# Redesigning a minibinder for a MarR family regulator

The target is a MarR family winged helix-turn-helix transcriptional regulator from Actinomycetes.

Target sequence: MGFLLGKAHRARKRAWEAELADLGLTAHQAALLRALTTEPGSGVRHLARTLGTDVMNVQRIAGTLIAAGLCVTTQDPADARRHPLHPTAEGNRLAKIVAHRAAASEENLSAVLGPQRYAAMVKGLQQLLAQDDPPPAREVTAQLRPEHSGSP

Starting binder sequence: SPEEEEALFLARVKLRIYVAKLREKGISPTEAERLAREAMAGIRRGEDNRRLRRELNAALRAVLNA

Computed backbone of the complex, before any changes:
């Protein structure tokens, strides 16, 4: 399983990056742009979780997209560390083109595998990811260590 | 045509992303212009549409002069 999953991921990523090559986008740049059109105003921490990458990588990709005029950031007056990102009109337009290509790529994969096998594979991957997701952090009240030992 | 307009849009985006990457690496404006022109060569060589070529050249100048 693990070897096949890794090999299939690398093959699919190479194919997808070839689809993006005439746009000048990496897979991560395309993914960030699509996430922003789905959830405008997302912060870098949320986007890092969504994309399965770290905050520094999201910041670098966002910087490139901002310089290219595809998204903007705003200052969050309630939290100076939060830098919400919003797609521009050009960013939304590019994201639609990316979404169309992604849908076509998925339809082709479904045709190759057959729709039942494709659906079962997607469901299996979703179940695997849900099992590996860490539980949400719970708010931890200050812990008082019990005084188990009494002083004589 | 819609196909020409989309091709022009995609070419502009590609140029902006490329220049953004060059600026991230600290490449001088003169060197960035040279590299961007080289990257554009394939797009321009395949186009007979004078309007599309003129708009791509204008987009390149705007991005490099920003």
């Amino acid at each position: 399983m693990g070897f096949l999953l890794g090999k299939a991921h690398r093959a699919r990523k190479r194919a997808w990056e070839a689809e993006l090559a005439d746009l000048g986008l990496t897979a991560h740049q395309a993914a960030l742009l699509r996430a922003l059109t789905t959830e405008p105003g997302s912060g870098v921490r949320h986007l890092a979780r969504t994309l399965g990458t770290d905050v520094m990588n999201v910041q670098r990709i966002a910087g490139t997209l901002i310089a290219a005029g595809l998204c903007v950031t705003t200052q969050d007056p309630a939290d100076a560390r939060r830098h919400p990102l919003h797609p521009t009109a050009e960013g939304n337009r590019l994201a639609k083109i990316v979404a169309h290509r992604a849908a076509a790529s998925e339809e082709n994969l479904s045709a190759v595998l057959g729709p039942q096998r494709y659906a079962a594979m997607v469901k299996g991957l979703q179940q695997l990811l849900a099992q590996d997701d860490p539980p949400p952090a719970r708010e931890v009240t200050a812990q008082l260590r019990p005084e188990h030992s009494g002083s004589p | 045509s819609p196909e020409e307009e989309e091709a022009l849009f995609l070419a502009r985006v590609k140029l902006r992303i490329y220049v953004a990457k060059l600026r991230e690496k600290g490449i001088s404006p003169t060197e960035a212009e040279r590299l961007a022109r080289e990257a554009m060569a394939g797009i321009r060589r395949g186009e007979d549409n004078r309007r599309l070529r003129r708009e791509l050249n204008a987009a390149l100048r705007a991005v490099l002069n920003a």

Every structure described here, and every gain, loss or tie, comes from computation rather than measurement.

## Round 1: V13D

V13D is predicted to be severely damaging. The binder's V13, on helix 1, rests against target L70, and with aspartate there the complex cannot be modelled reliably. Pressing a charge against leucine probably costs hydration without offering a polar partner in return. The starting design remains the template, the best design so far and the basis for the next change.

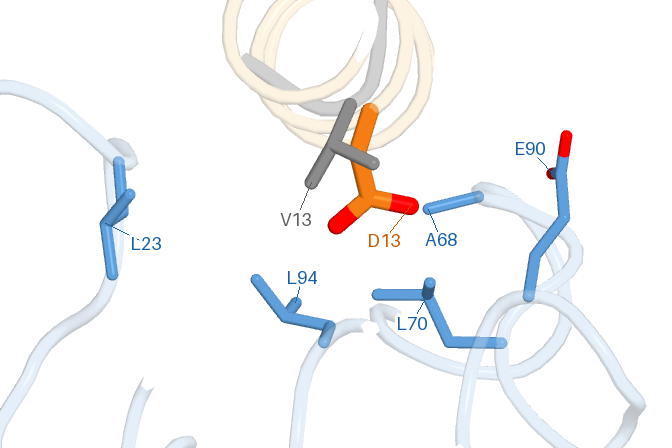
V13D overlaid on the earlier pose near target L23, L70 and L94, with the old side chain gray, the new one orange and target residues blue. Only one of the repeated predictions is pictured each time, with dashes for its possible hydrogen bonds; the description keeps to bonds found in a majority of the models.

## Round 2: E5Q

The calculation finds E5Q tolerated, with essentially no change. Binder E5 forms a salt bridge with target R93, whereas neutral glutamine only grazes it. That ion pair appears dispensable, but removing it this way gains nothing, so the template stays.

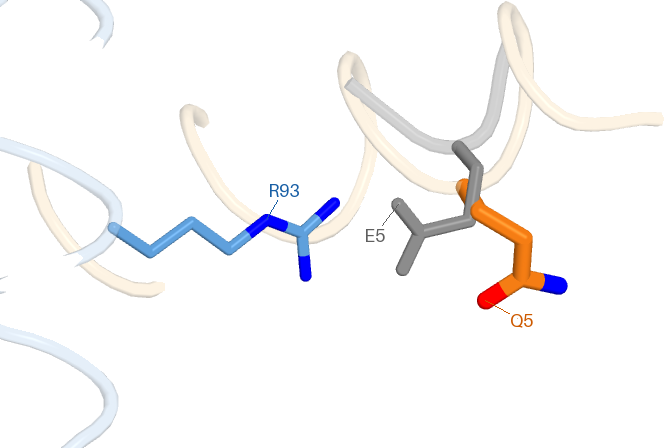
E5Q beside target R93.

## Round 3: F9Y and I17N

With F9Y and I17N, predicted affinity decreases sharply. In the template, F9 lies against target E90, R93, L94 and I97, while I17 meets L25 and L70. The variant has no dependable placement. Both changes bring polar groups to largely greasy contacts, so either could be responsible.

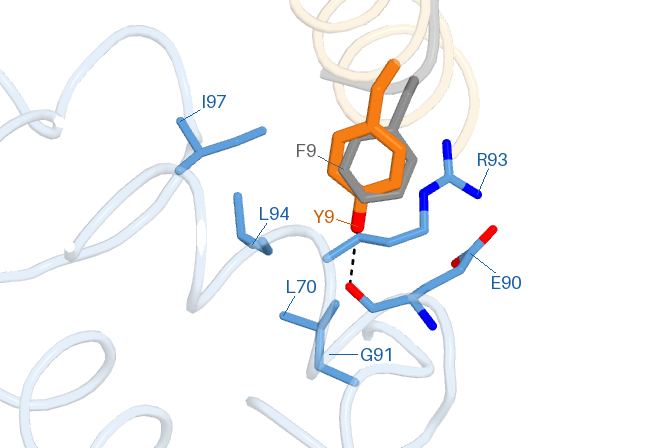
F9Y among target L70, E90, R93, L94 and I97.

## Round 4: R16M and I17E

R16M with I17E is strongly disfavored by the calculation. Binder R16 touches target A68 and pairs with E90, a salt bridge methionine cannot make. Glutamate at 17 would meanwhile put a charge beside two target leucines. No convincing complex emerges, and the two effects cannot be separated.

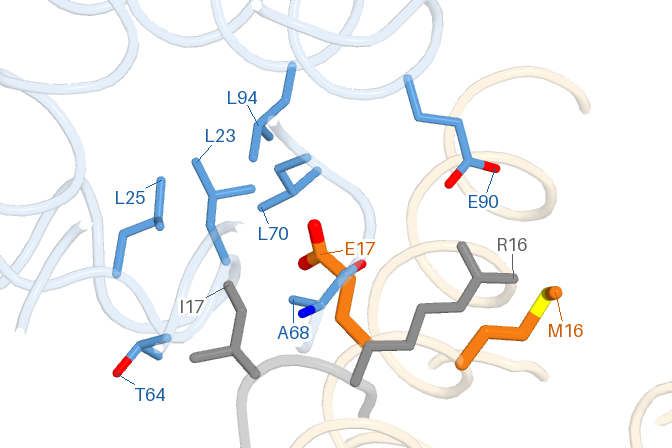
R16M and I17E overlaid on the earlier pose near target L25, A68, L70 and E90.

## Round 5: I17S and K21I

Combining I17S and K21I is predicted to be very damaging. Binder K21 only brushes target G24, T26, Q29 and T64, so the likelier cause is small, polar serine leaving L25 and L70 uncovered. That is an inference, since both residues change and the variant's position is uncertain.

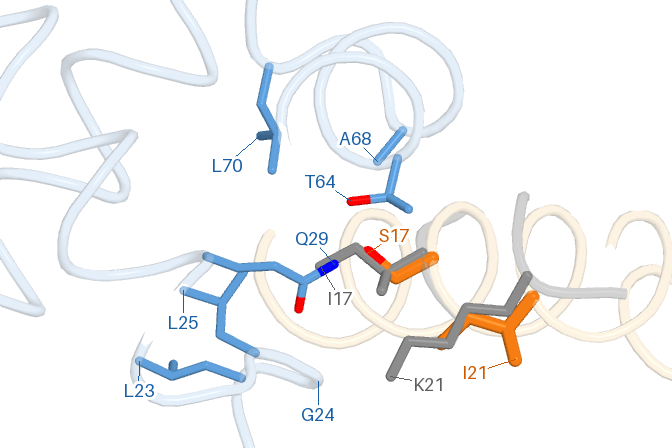
I17S and K21I near target G24, L25, Q29, T64 and L70.

## Round 6: E5Q and L10W

Predicted affinity decreases steeply for E5Q plus L10W, and the binder finds no reliable fit. Since E5Q alone is tolerated, suspicion falls on the tryptophan. Binder L10 nestles against target L23 and I97, where a bulky double ring may lack room despite being hydrophobic.

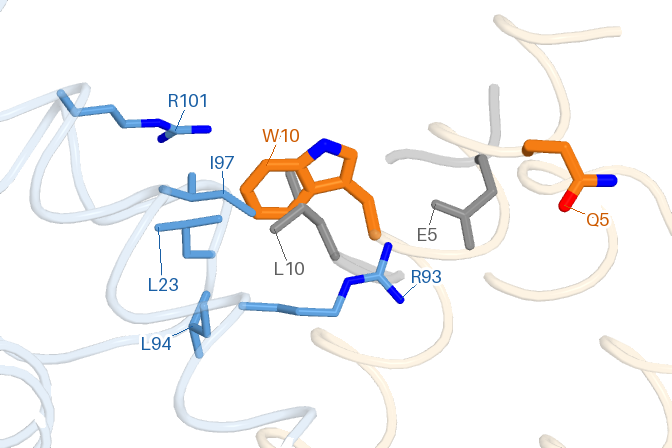
E5Q and L10W near target L23, R93, I97 and R101.

## Round 7: E5D

E5D is predicted to be advantageous and enters the template. Aspartate keeps the negative charge but is one carbon shorter, and the salt bridge to target R93 fades to a passing contact. Glutamine also gives up that bridge, with no benefit, so the contacts do not explain the gain.

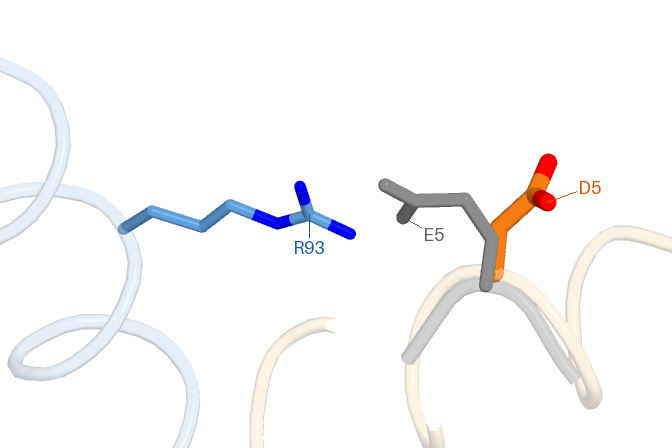
E5D beside target R93.

## Round 8: A39V

The calculation disfavors A39V. Position 39 is on the binder's helix 2, and neither residue makes lasting contact with the target. Elsewhere, binder E24 loses its packing and salt bridge with target R60, so the larger side chain may act indirectly by shifting the helices. The template keeps A39.

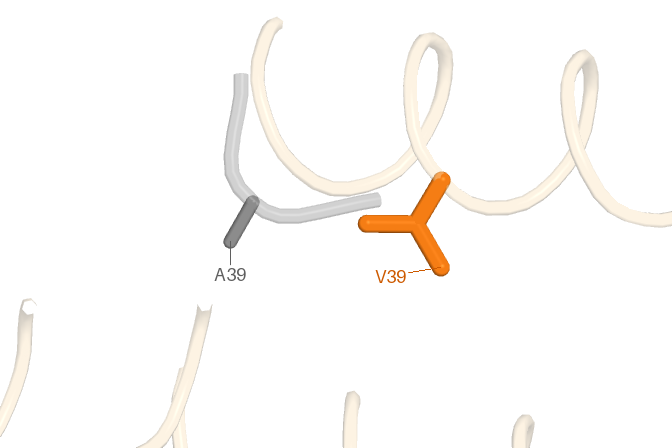
A39V, with the old binder overlaid on the new pose and no target residue close enough to draw.

## Round 9: R16K

Predicted affinity increases with R16K. Lysine preserves arginine's contact with target A68 and its salt bridge to E90, and adds a hydrogen bond to the A68 backbone. Its compact charged tip may reach both partners more easily. The template now carries E5D and R16K.

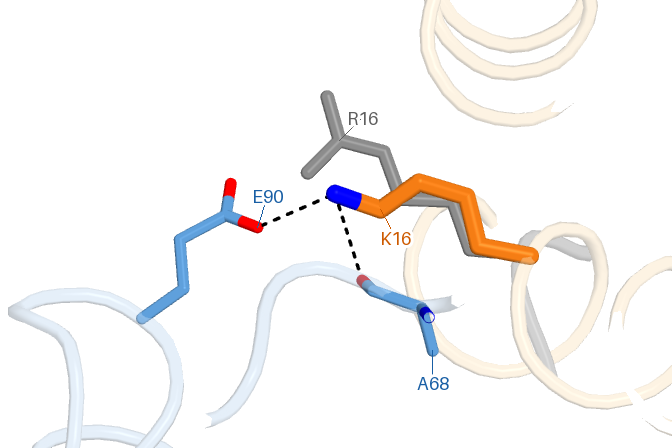
R16K with target A68 and E90.

## Round 10: K14V

K14V is predicted to be damaging and is set aside. Binder K14 lies along target D22 and L23, while the shorter valine reaches only L23. The binder also loses the hydrogen bond from K16 and the contacts of A20 with T64 and E24 with R60.

In exchange, binder A20 meets A68, and binder R50 pairs with D22 while approaching the like-charged R101. The trade apparently does not pay in this setting.

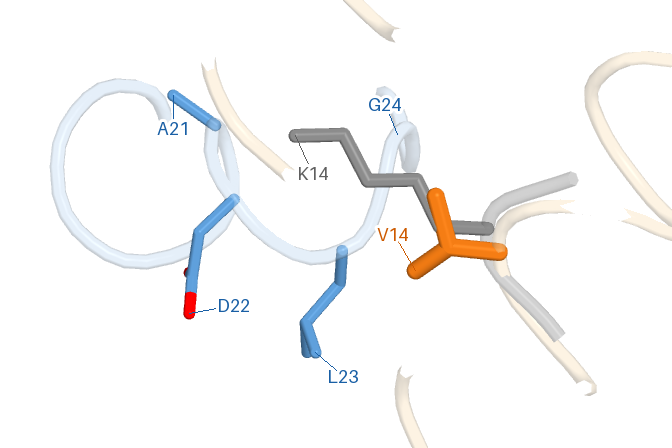
K14V near target A21, D22, L23 and G24.

## Round 11: E6D and V13K

Together, E6D and V13K are heavily disfavored by the calculation, with no trustworthy arrangement of the complex. In the template, E6 leans on target I97, and V13 on L70 and L94. Aspartate may be too short for the first contact, and lysine brings a charge to the second. With round 1, this suggests that neither charge suits position 13, although E6D could contribute.

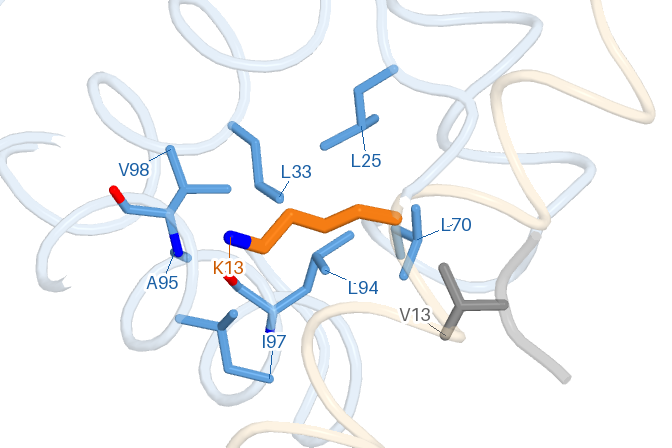
V13K overlaid on the earlier pose near target L25, L70, L94 and I97.

## Round 12: F9P and K21M

F9P with K21M brings a large decrease in predicted affinity. Proline removes the ring that covers target L94 and I97, and it tends to disrupt helices. Methionine lacks the amine with which K21 now hydrogen-bonds to the target's G24 backbone. Either loss could explain why no clear binding mode remains.

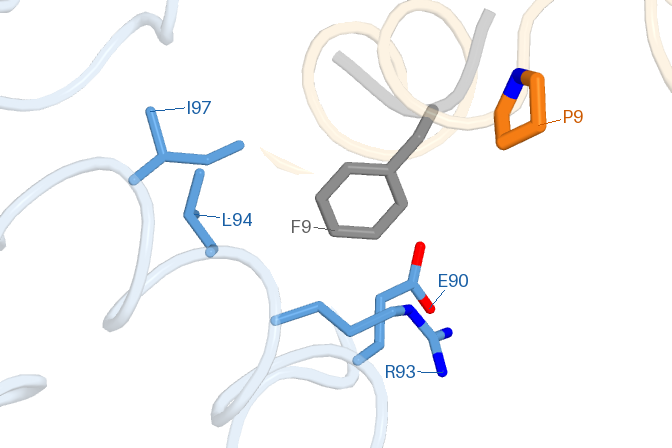
F9P near target E90, R93, L94 and I97.

## Round 13: L15G

L15G is disfavored by the calculation. Neither residue steadily touches the target, but flexible glycine may loosen helix 1. Binder K14 gains contact with target G24, while the hydrogen bonds from binder K16 to A68 and binder E24 to T64 disappear.

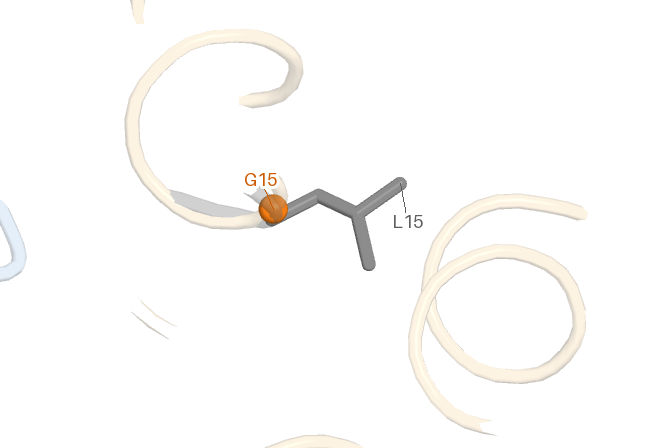
L15G, with no target residue close enough to draw.

## Round 14: K21Y and E24Y

The pair K21Y and E24Y is predicted to be highly damaging. Y21 makes no lasting contact, giving up lysine's hydrogen bond to target G24. Y24 still touches target R60 but loses glutamate's salt bridge to it and hydrogen bond to T64. The rings seem poor substitutes for these polar links, even though binder K14 gains contacts with D22 and G24.

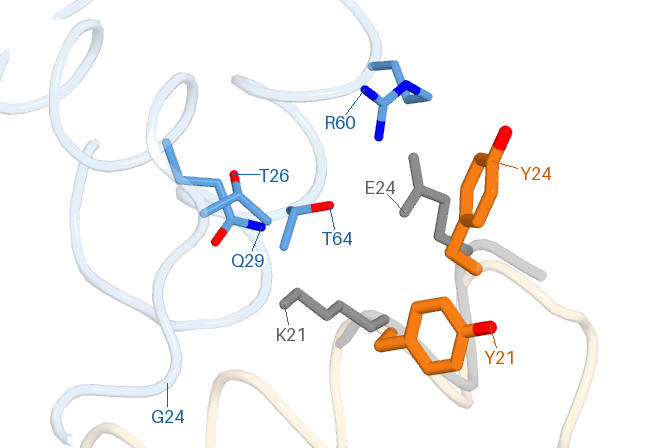
K21Y and E24Y near target G24, Q29, R60 and T64.

## Round 15: E4R

Predicted affinity decreases with E4R. Binder position 4 has no steady target partner before or after. Binder K14 gains a hydrogen bond to the D22 backbone and A20 leaves T64, which offers no clear explanation. A positive charge may simply be less suited to the start of a helix.

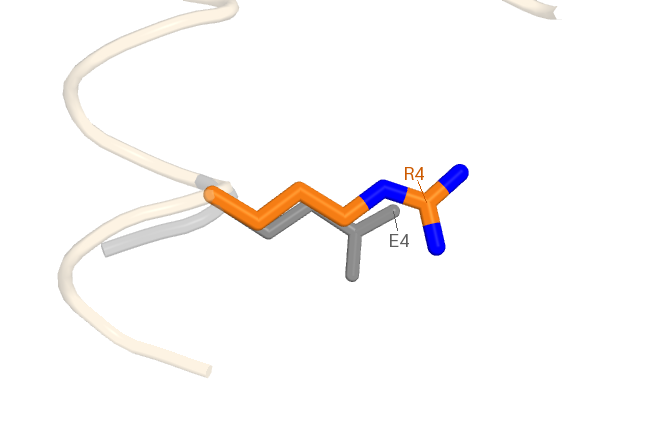
E4R, with no target residue close enough to draw.

## Round 16: K14V and A39V

K14V and A39V together are predicted to be strongly advantageous, and both join the template. V14 sits against target L23 and G24, where lysine met D22 and L23, and V39 remains out of steady contact. Binder R50, on helix 3, gains a salt bridge to E19 and contact with D22, while K21 settles against T64.

These gains come as binder R12 loses both its bridge to E90 and its unfavorable closeness to R93, and K16 loses its backbone hydrogen bond. Each change was disfavored alone, so the benefit appears to belong to the combination, perhaps through a shift in how the helices sit.

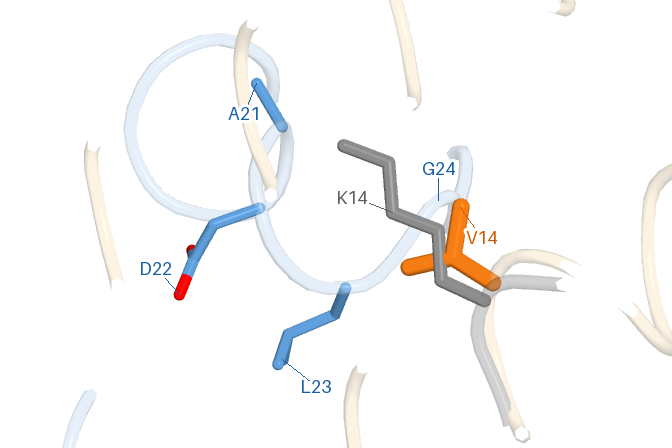
K14V beside target A21, D22, L23 and G24.

## Round 17: K16M and N57M

The calculation strongly disfavors K16M with N57M and cannot place the binder with certainty. Methionine can reproduce neither K16's salt bridge to target E90 nor the hydrogen bond from N57, on helix 3, to the target's A21 backbone. Their separate costs are unknown.

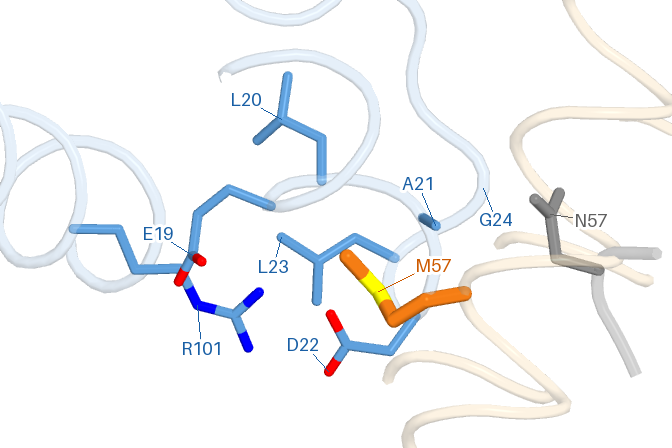
N57M overlaid on the earlier pose near target E19, A21, D22 and L23.

## Round 18: E6A

E6A causes a large decrease in predicted affinity, leaving no well-defined complex. Binder E6 rests against target I97, probably through its carbon stem, which alanine lacks. The lost charge may matter too, since one modest contact hardly explains so large an effect.

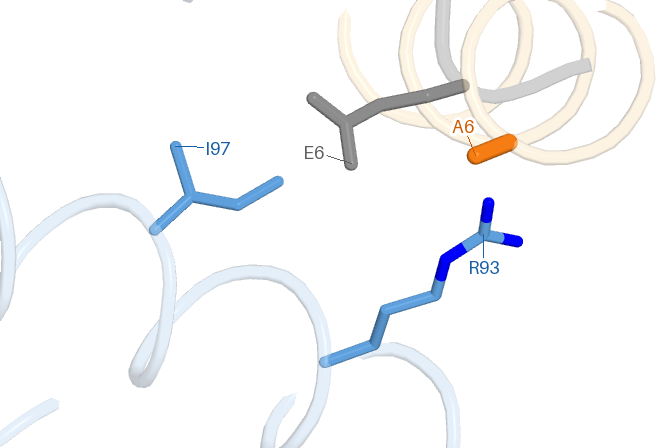
E6A overlaid on the earlier pose near target R93 and I97.

## What this target wants from a binder

The best design comes from round 16 and carries E5D, K14V, R16K and A39V. It is strongly favored over the start by the calculation, and its interface is modelled with confidence.

Final binder sequence: SPEEDEALFLARVVLKIYVAKLREKGISPTEAERLAREVMAGIRRGEDNRRLRRELNAALRAVLNA

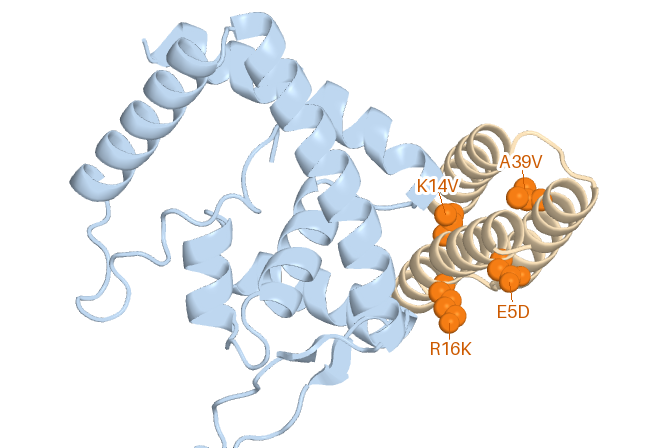
The final complex, with the target pale blue, the binder pale orange and side chains that differ from the start as orange spheres.

The predictions favor a hydrophobic face on helix 1, with F9, L10 and I17 covering target L23, L25, L70, L94 and I97, and a small nonpolar residue at 13. Around it, they favor glutamate at 6, aspartate at 5 and lysine at 16 to pair with target E90. Valine at 14 is favored only alongside valine at 39.

Binder A20 and K21 extend the modelled interface to target A67 and T64. On helix 3, R50 and R53 supply positive charge for the target's acidic E19 and D22, R54 lies against A21 and D22, and N57 hydrogen-bonds to the A21 backbone. None of these positions was changed alone, so their individual importance is less certain.

The calculations argue against charged or polar residues on the hydrophobic face, tryptophan at 10, proline or glycine within helix 1, and swapping polar contacts for methionine or tyrosine, though much of this evidence comes from paired changes. Positions away from the interface also affect the predictions, and a change disfavored alone can be favored with a partner.